A phenylalanine lies on one of the strands of this target, offering its aromatic ring in a site that also holds aliphatic, polar and charged side chains. The target is a DUF4279 domain-containing protein from an unclassified Microbacterium, and the sequence may be just one domain of it.

Target sequence: MTPARSVPLYDDDEGHVILSVTVFGQDEVPGLDALTEHREADGVRYDIESSSFDETDAGARADKLNDAILERVALLGPAAEALHRADVWVRFFVTLPRGAETLRADTVRALADVNATLWIDA

The starting design was a helical minibinder of 86 residues: MSDELVEELVRRVIEAIPSLSNDELEVVAEAAVRELYESVGNPRRKRAYLRLLKHLRHAFASRGPGPEEVRKFLEKYREVRRRVAQ

Structure prediction before any mutation:
């Protein structure tokens, strides 16, 4: 199936950003009350519903993204110790417009504090 | 269908994505690609369908790997760490 290859998908002059957060565990993870829990056959998944925004100014876009990440890290704060367990996976996933994007040092530190993997789709 | 109605439809579909199964997402994605191709000459519709496809791609990727794949990855990672720490 190849219909997508006949149409350009890169016409994004609106600076659109999508952010989602998912935590996977073999068992329930304490402290994730702020997230939506889904029981699955082989574990538990917790989600923060994806959010998005448009911002064409690179500096403002970076500010909005970094602040949004920090807000989500704060929601994970009650679970921070448990998130470092070997049977837990924390995923922050960002869809970005083409070009460079800035992650501030405080944001990188915050992601590490909750043991997050950052996936980037650009 | 008017351009305004297409934009509203796309917004509602994006809002519904969290409740869609992977099979349903695939159907919506195929339709969105078709509509995008048919909208090349209409900048408003093209923008709307590109926006929808970005959200669909994000949703597909955010759902994989599943819990079992995550478990397998974590076990492999822990094994590597133990070997390197020796």
């Amino acid at each position: 199936m190849t219909p997508a290859r006949s149409v350009p998908l890169y016409d994004d002059d609106e600076g659109h950003v999508i952010l989602s957060v998912t935590v996977f565990g073999q068992d329930e993870v304490p402290g994730l009350d702020a997230l939506t829990e889904h029981r699955e056959a082989d574990g538990v998944r917790y989600d923060i519903e994806s959010s998005s925004f448009d911002e064409t100014d690179a500096g403002a876009r970076a500010d909005k993204l970094n602040d949004a990440i920090l807000e989500r890290v704060a929601l994970l704060g009650p679970a921070a110790e448990a998130l470092h367990r070997a049977d837990v996976w924390v995923r922050f996933f960002v869809t970005l417009p083409r070009g460079a994007e800035t992650l501030r040092a405080d944001t990188v530190r915050a992601l590490a504090d909750v043991n997050a993997t950052l996936w980037i789709d650009a | 269908m008017s351009d305004e109605l297409v934009e509203e439809l796309v917004r509602r579909v994006i809002e519904a994505i969290p409740s869609l199964s992977n099979d349903e997402l695939e159907v919506v994605a195929e339709a969105a690609v078709r509509e995008l191709y048919e909208s090349v000459g209409n900048p408003r519709r093209k923008r709307a369908y590109l926006r929808l496809l970005k959200h669909l791609r994000h949703a597909f990727a955010s759902r994989g790997p599943g819990p079992e794949e995550v478990r397998k990855f974590l076990e492999k990672y822990r094994e590597v760490r133990r070997r390197v720490a020796q």

None of these binders was made or assayed, and all structures and outcomes were computed.

At the start, helix 3 of the binder supplied most of the interface. Its R47 and R51 formed salt bridges with target E14, R51 also paired with target D54, and H55 hydrogen-bonded to target H16. Further along, R57 paired with target D121, while H58 and A61 lay against the phenylalanine, target F93. Helix 4 rested on target W89 and A86. Below, residues belong to the binder unless marked as the target's.

L50W/R57N/R63D left the design a far weaker binder in the prediction. L50 had rested against target L9, R57 had paired with target D121, and R63 had lacked a steady partner. The mutant could not be placed reliably on the target, so the effects of the bulkier ring and the altered charges could not be separated.

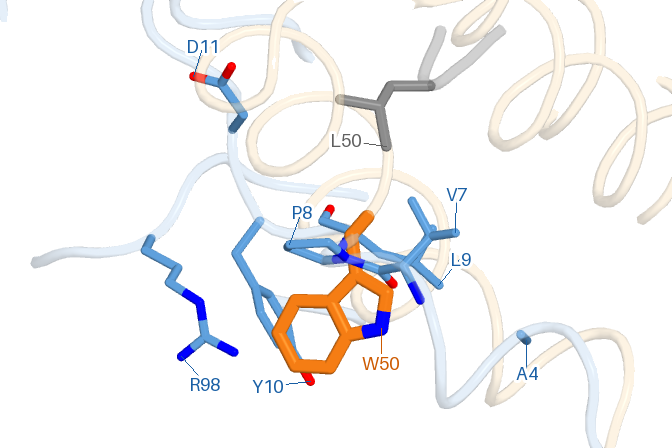
L50W overlaid on the earlier pose near target P8, L9 and Y10, with the old side chain gray, the new one orange and target residues blue. Here and below, any dashes link polar atoms that lie close in one sampled model; some don't hold up in repeat predictions, and the text doesn't count them.

As for Y37F/L50E/A61D, the binder was predicted to bind about as well as before. In a shifted pose, D61 stayed against target F93 and gained a salt bridge to target R5. However, it sat near acidic target D121, and E50 near target D11, so repulsion may have offset the attraction. Position 37 made no lasting contact either way. The starting design was kept.

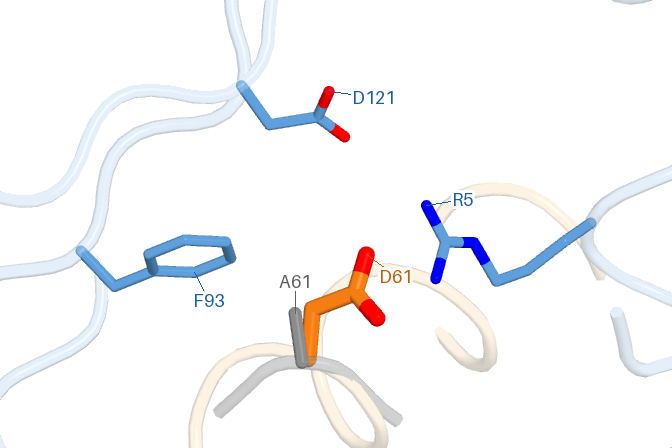
A61D with target R5, F93 and D121.

A29I/G66A counted as an upgrade to predicted binding and became the running best. Neither position, in helix 2 and a loop respectively, held a steady target contact before or after, so the contacts did not explain the gain. Alanine restricts a backbone more than glycine does and might have steadied the loop, but neither change was tried alone.

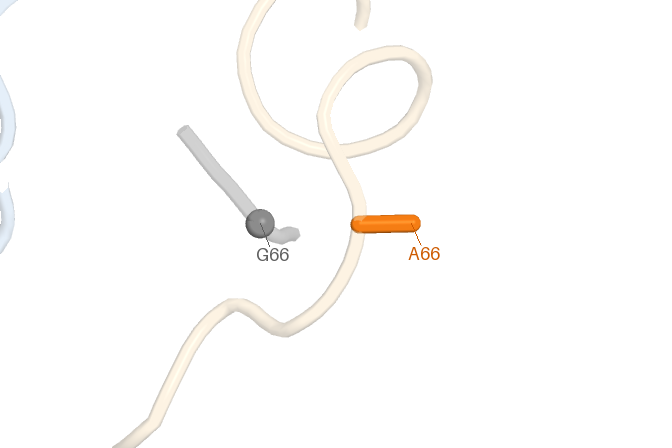
G66A, with the old binder overlaid on the new pose and no target residue near enough to draw.

For R51G/H55Q, modelled affinity was compromised. Q55 preserved the hydrogen bond to target H16 but lost the packing against target I18. Glycine gave up the salt bridges from position 51 to target E14 and D54, along with its contact with target H16. The pose moved and R47 found target D11, which apparently could not make up for these losses.

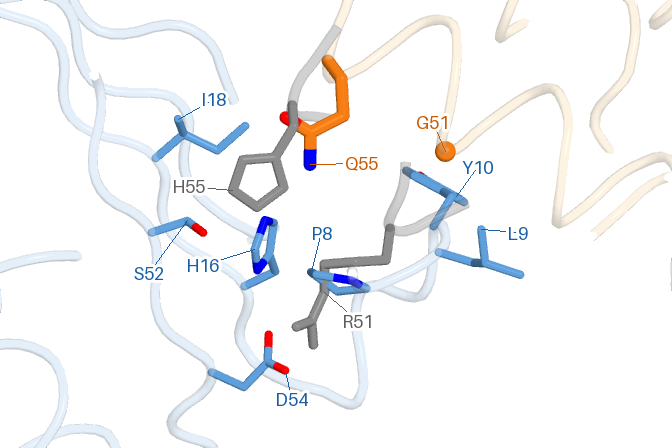
R51G and H55Q with target Y10, H16, I18 and D54.

The R51K/R63A mutant fell far short of the running best in predicted binding. R51 had linked two target acids, whereas R63 had only brushed target F24, R45 and R91. Lysine keeps arginine's charge but lacks its broad, flat hydrogen-bonding group. With no dependable model of the complex, it was unclear how much that difference mattered.

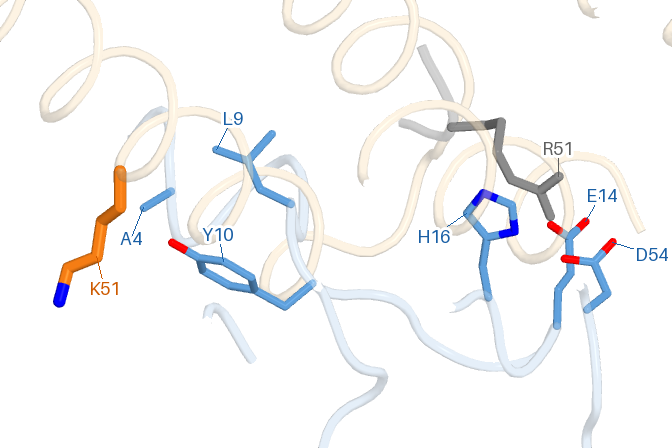
R51K overlaid on the earlier pose near target E14, H16 and D54.

Against the running best, the computed outcome for A31Q/K54H/V70G was a loss. K54 had formed a salt bridge with target D12, while the shorter, mostly neutral histidine only grazed target D13, I18 and T95. Q31 stayed out of the interface, and G70 scarcely reached it. Backbone hydrogen bonds from A61 to target R91 and from S62 to target T22 also disappeared, perhaps adding to the cost.

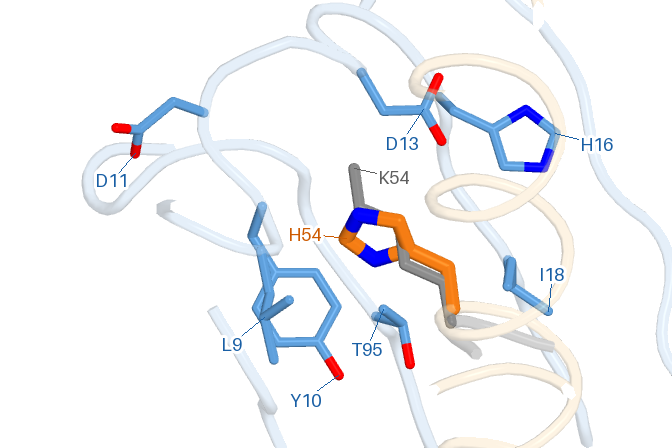
K54H with target D13, H16, I18 and T95.

H55T/P65K/Y77S made for a weaker predicted binder. Threonine seemed too short to replace H55, losing the hydrogen bond to target H16 and most of the contact with target I18. In the loop, K65 only skimmed target F24 and W119, and position 77 remained unengaged. As the pose shifted, K54 gained a hydrogen bond to the backbone of target H16, but A61 lost its bond to target R91.

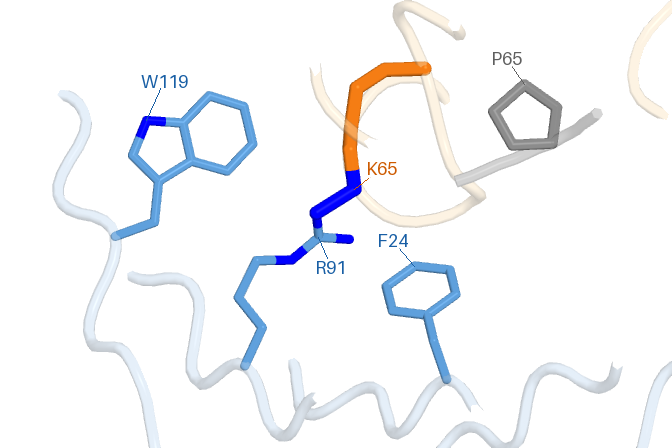
P65K near target F24, R91 and W119, with the old binder overlaid on the new pose.

With R47Y/H58W, the binder ended up binding far worse in the model, and no reliable pose emerged. Tyrosine removed the charge that had paired with target E14. H58 had nestled among target I18, L19, S20, F93 and V94 while hydrogen-bonding to target S20 and T95. Tryptophan was plausibly too large for that niche, though either change could have done the damage.

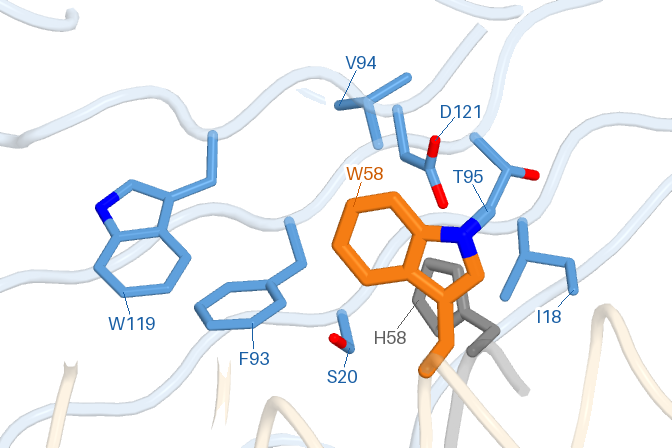
H58W with target I18, S20, F93, V94 and T95.

K46R/G64K/V70L amounted to a neutral change for predicted binding. The pose shifted, K64 made a backbone hydrogen bond to target R91, L70 leaned on target W119, and P65 met target F24. R46 remained at the fringe, near target V7. The added contacts brought no net benefit, and the mutant was set aside.

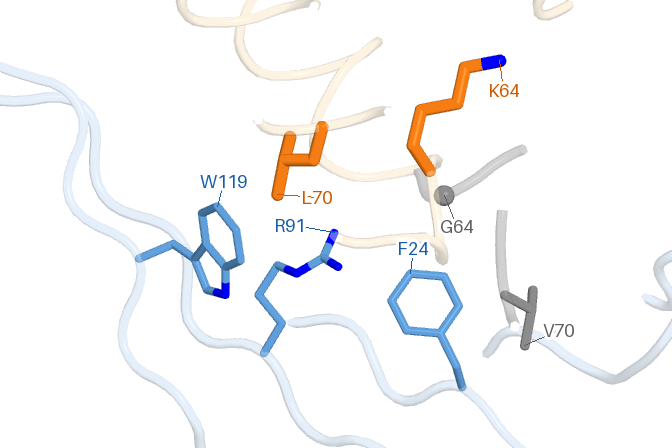
G64K and V70L with target F24, R91 and W119.

Expected affinity for Y37F/H58Y/P67T was severely compromised, and the mutant had no trustworthy placement. Y37 had lain against target V7, while P67 had no regular partner. A larger aromatic ring had again replaced H58, suggesting that the niche between target S20 and T95 suited histidine's size and two ring nitrogens, although the accompanying changes left room for doubt.

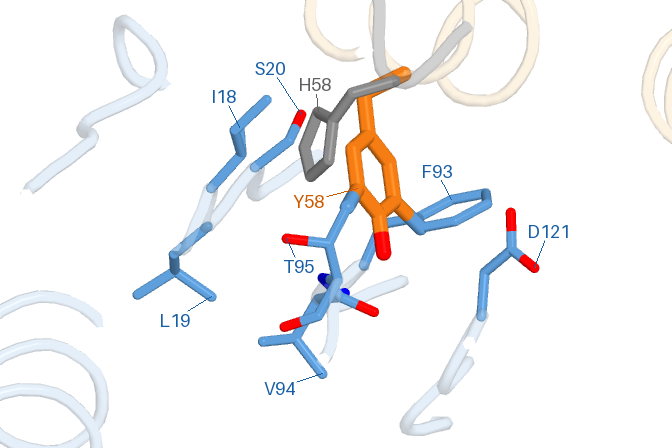
H58Y with target I18, L19, S20, F93 and T95.

In predicted binding, R51N/K54R/V80Y greatly underperformed the running best. Short, neutral asparagine could not reproduce the salt bridges of R51 to target E14 and D54, making it a reasonable suspect. Yet K54, the partner of target D12, changed too, as did the unengaged V80, and the complex was too uncertain to show which mattered.

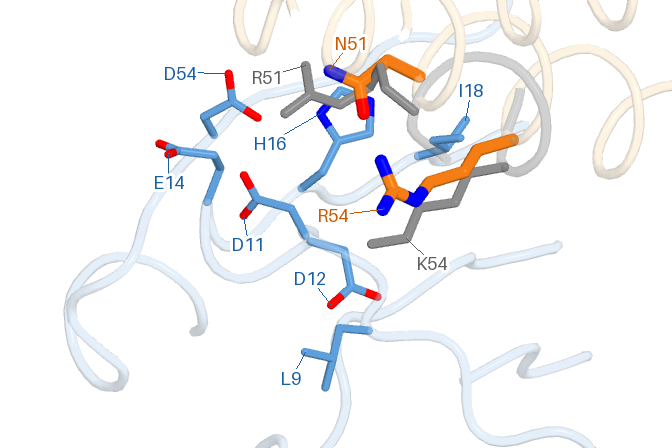
R51N and K54R with target D12, E14, H16 and D54.

The modelled result for E68G/Y77L was a loss relative to the running best. Neither helix 4 position had a steady target contact in either design, although the pose moved and R57 gained a hydrogen bond to target Y10. The contacts offered no explanation, but glycine may have loosened the helix.

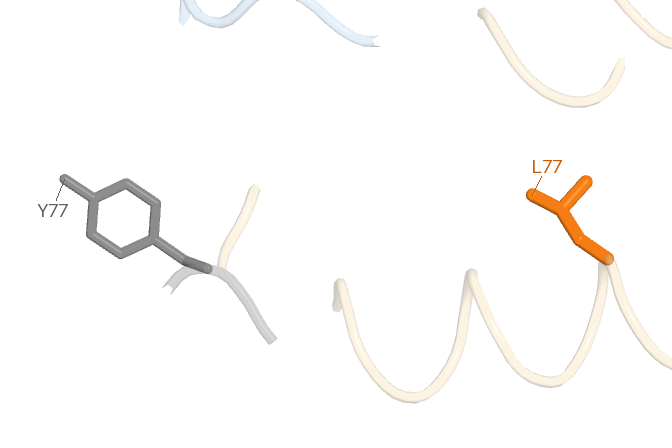
Y77L, with the old binder overlaid on the new pose and no target residue near enough to draw.

Y37F/V40Q/R51K left the binder weaker by prediction. K51 retained the salt bridges to target E14 and D54 and still lay against target H16. In helix 2, F37 let go of target V7 and Q40 took over that contact. Such similar contacts left the cause unclear, and showed that preserving the charge pairs did not guarantee the same outcome.

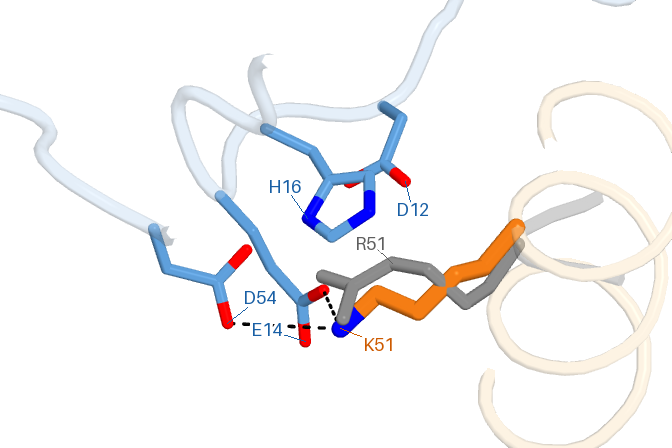
R51K with target D12, E14, H16 and D54.

As for Y37V/R51H/S62T, predicted binding ended up far worse. H51 still touched target H16 and hydrogen-bonded to target D13, but its position's salt bridges vanished, and R47 lost target E14 in the shifted pose. V37 left target V7, while T62 exchanged backbone hydrogen bonds to target T22 and R91 for packing against target F93. The dismantled charge network probably contributed.

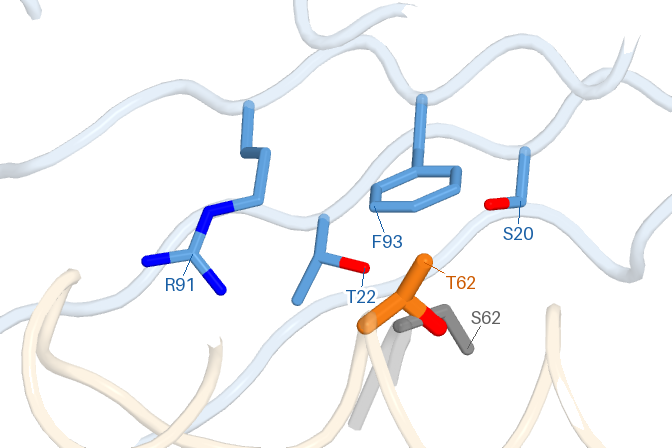
S62T with target S20, T22, R91 and F93.

F73Y/R81F was neutral for computed binding and was not carried forward. The pose shifted, but neither helix 4 position held the target steadily in the running best or the mutant. That may be why an added hydroxyl and a swap of charge for an aromatic ring made little difference.

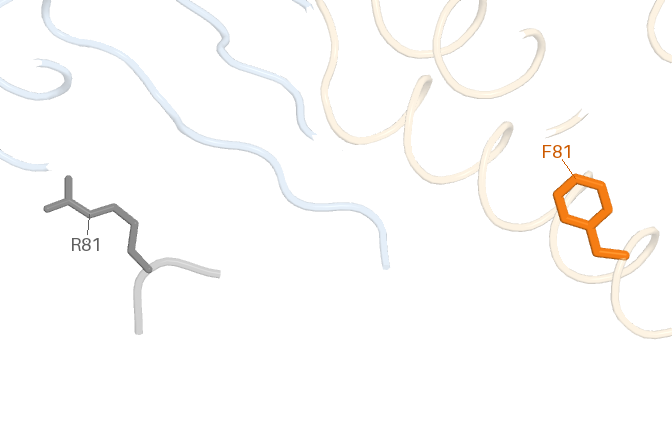
R81F, with the old binder overlaid on the new pose and no target residue near enough to draw.

Predicted affinity for G64K/A66D/L74M was greatly improved, making this the running best. In a shifted pose, the long, flexible M74 reached target F93 and D121, where leucine had made no steady contact. K64 gained a backbone hydrogen bond to target R91 as S62 lost one, P65 settled on target F24, and D66 had no lasting partner. G64K had already appeared in a neutral mutant, hinting that the other changes, or the combination, mattered.

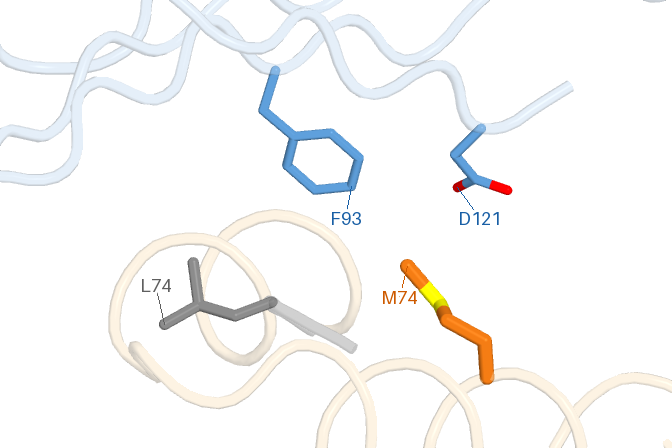
L74M near target F93 and D121, with the old binder overlaid on the new pose.

The K54H/P67I/E68G mutant trailed the new running best by a wide margin in modelled binding. K54 had by now only brushed target D11, D12 and I18, P67 had rested on target W119, and E68 had been unengaged. No credible complex emerged to explain the result, although K54H and E68G had each featured in an earlier loss.

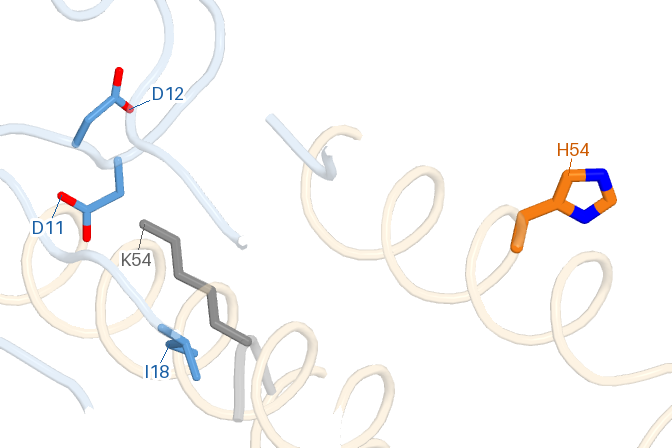
K54H overlaid on the earlier pose near target D11, D12 and I18.

The predicted outcome for R57A/P67I/A85S was a gain, and it became the running best. A57 surrendered the salt bridge to target D121, but R78 in helix 4 took up that partner. I67 kept the contact with target W119, whose broad ring suits a hydrophobic neighbour. S85 made no steady contact, and M74 slipped off target F93. No single change could be credited.

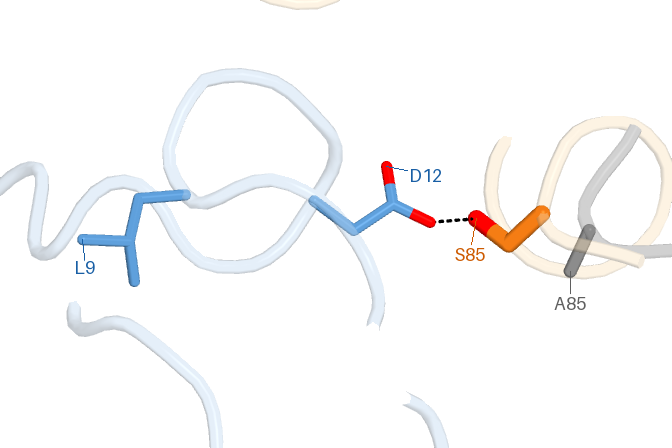
A85S with target L9 and D12.

K54H/R71Q/E75D yielded a weaker binder in the model. K54 had packed against target I18, presumably through its long carbon chain, and histidine hardly reached that residue. Positions 71 and 75 in helix 4 had no steady contacts before or after. Every mutant containing K54H had fared worse, which suggested a preference for lysine without isolating it.

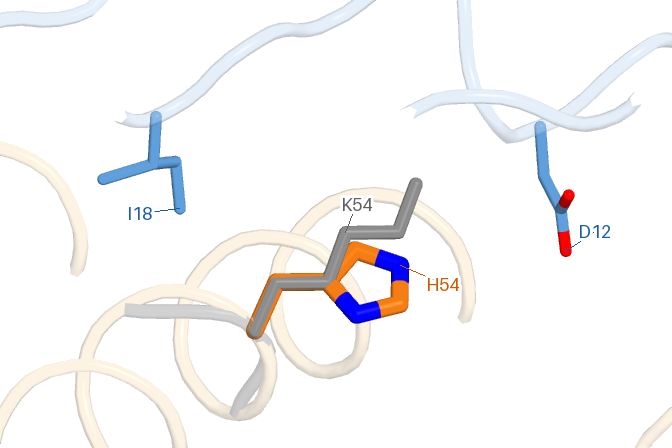
K54H with target D12 and I18.

The best design overall therefore carried A29I/R57A/G64K/G66D/P67I/L74M/A85S. It was predicted to bind far better than the start, with a confidently modelled interface.

Final sequence: MSDELVEELVRRVIEAIPSLSNDELEVVIEAAVRELYESVGNPRRKRAYLRLLKHLAHAFASRKPDIEEVRKFMEKYREVRRRVSQ

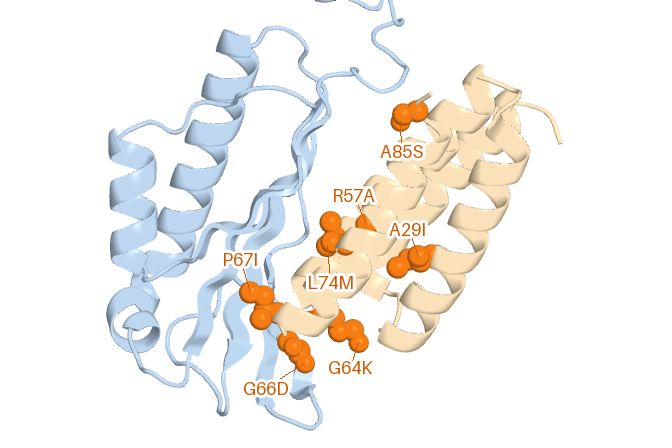
The whole final complex, with the target pale blue, the binder pale orange and side chains that differ from the start as orange spheres.

For this target, the predictions favored a binder that kept the core contacts of helix 3. That meant arginines at 47 and 51 facing target E14, with R51 also reaching target D54, a lysine at 54 beside target I18, and a histidine at 55 bonding to target H16. They also favored histidine at 58, which combined packing around target F93 with hydrogen bonds to target S20 and T95.

Beyond that core, the preferred design used backbone hydrogen bonds from positions 61, 64 and 65 to target R91, and from 62 to target T22. Hydrophobic side chains covered the aromatic rings, with P65 on target F24 and both I67 and V70 on target W119. M74, R78 and R81 surrounded target D121, and R57 was dispensable in that setting. The changes to avoid, judged from mutants that always combined several, were larger rings at 58, replacements for R47, R51, K54 or H55, and glycine at 68 or 70 in helix 4.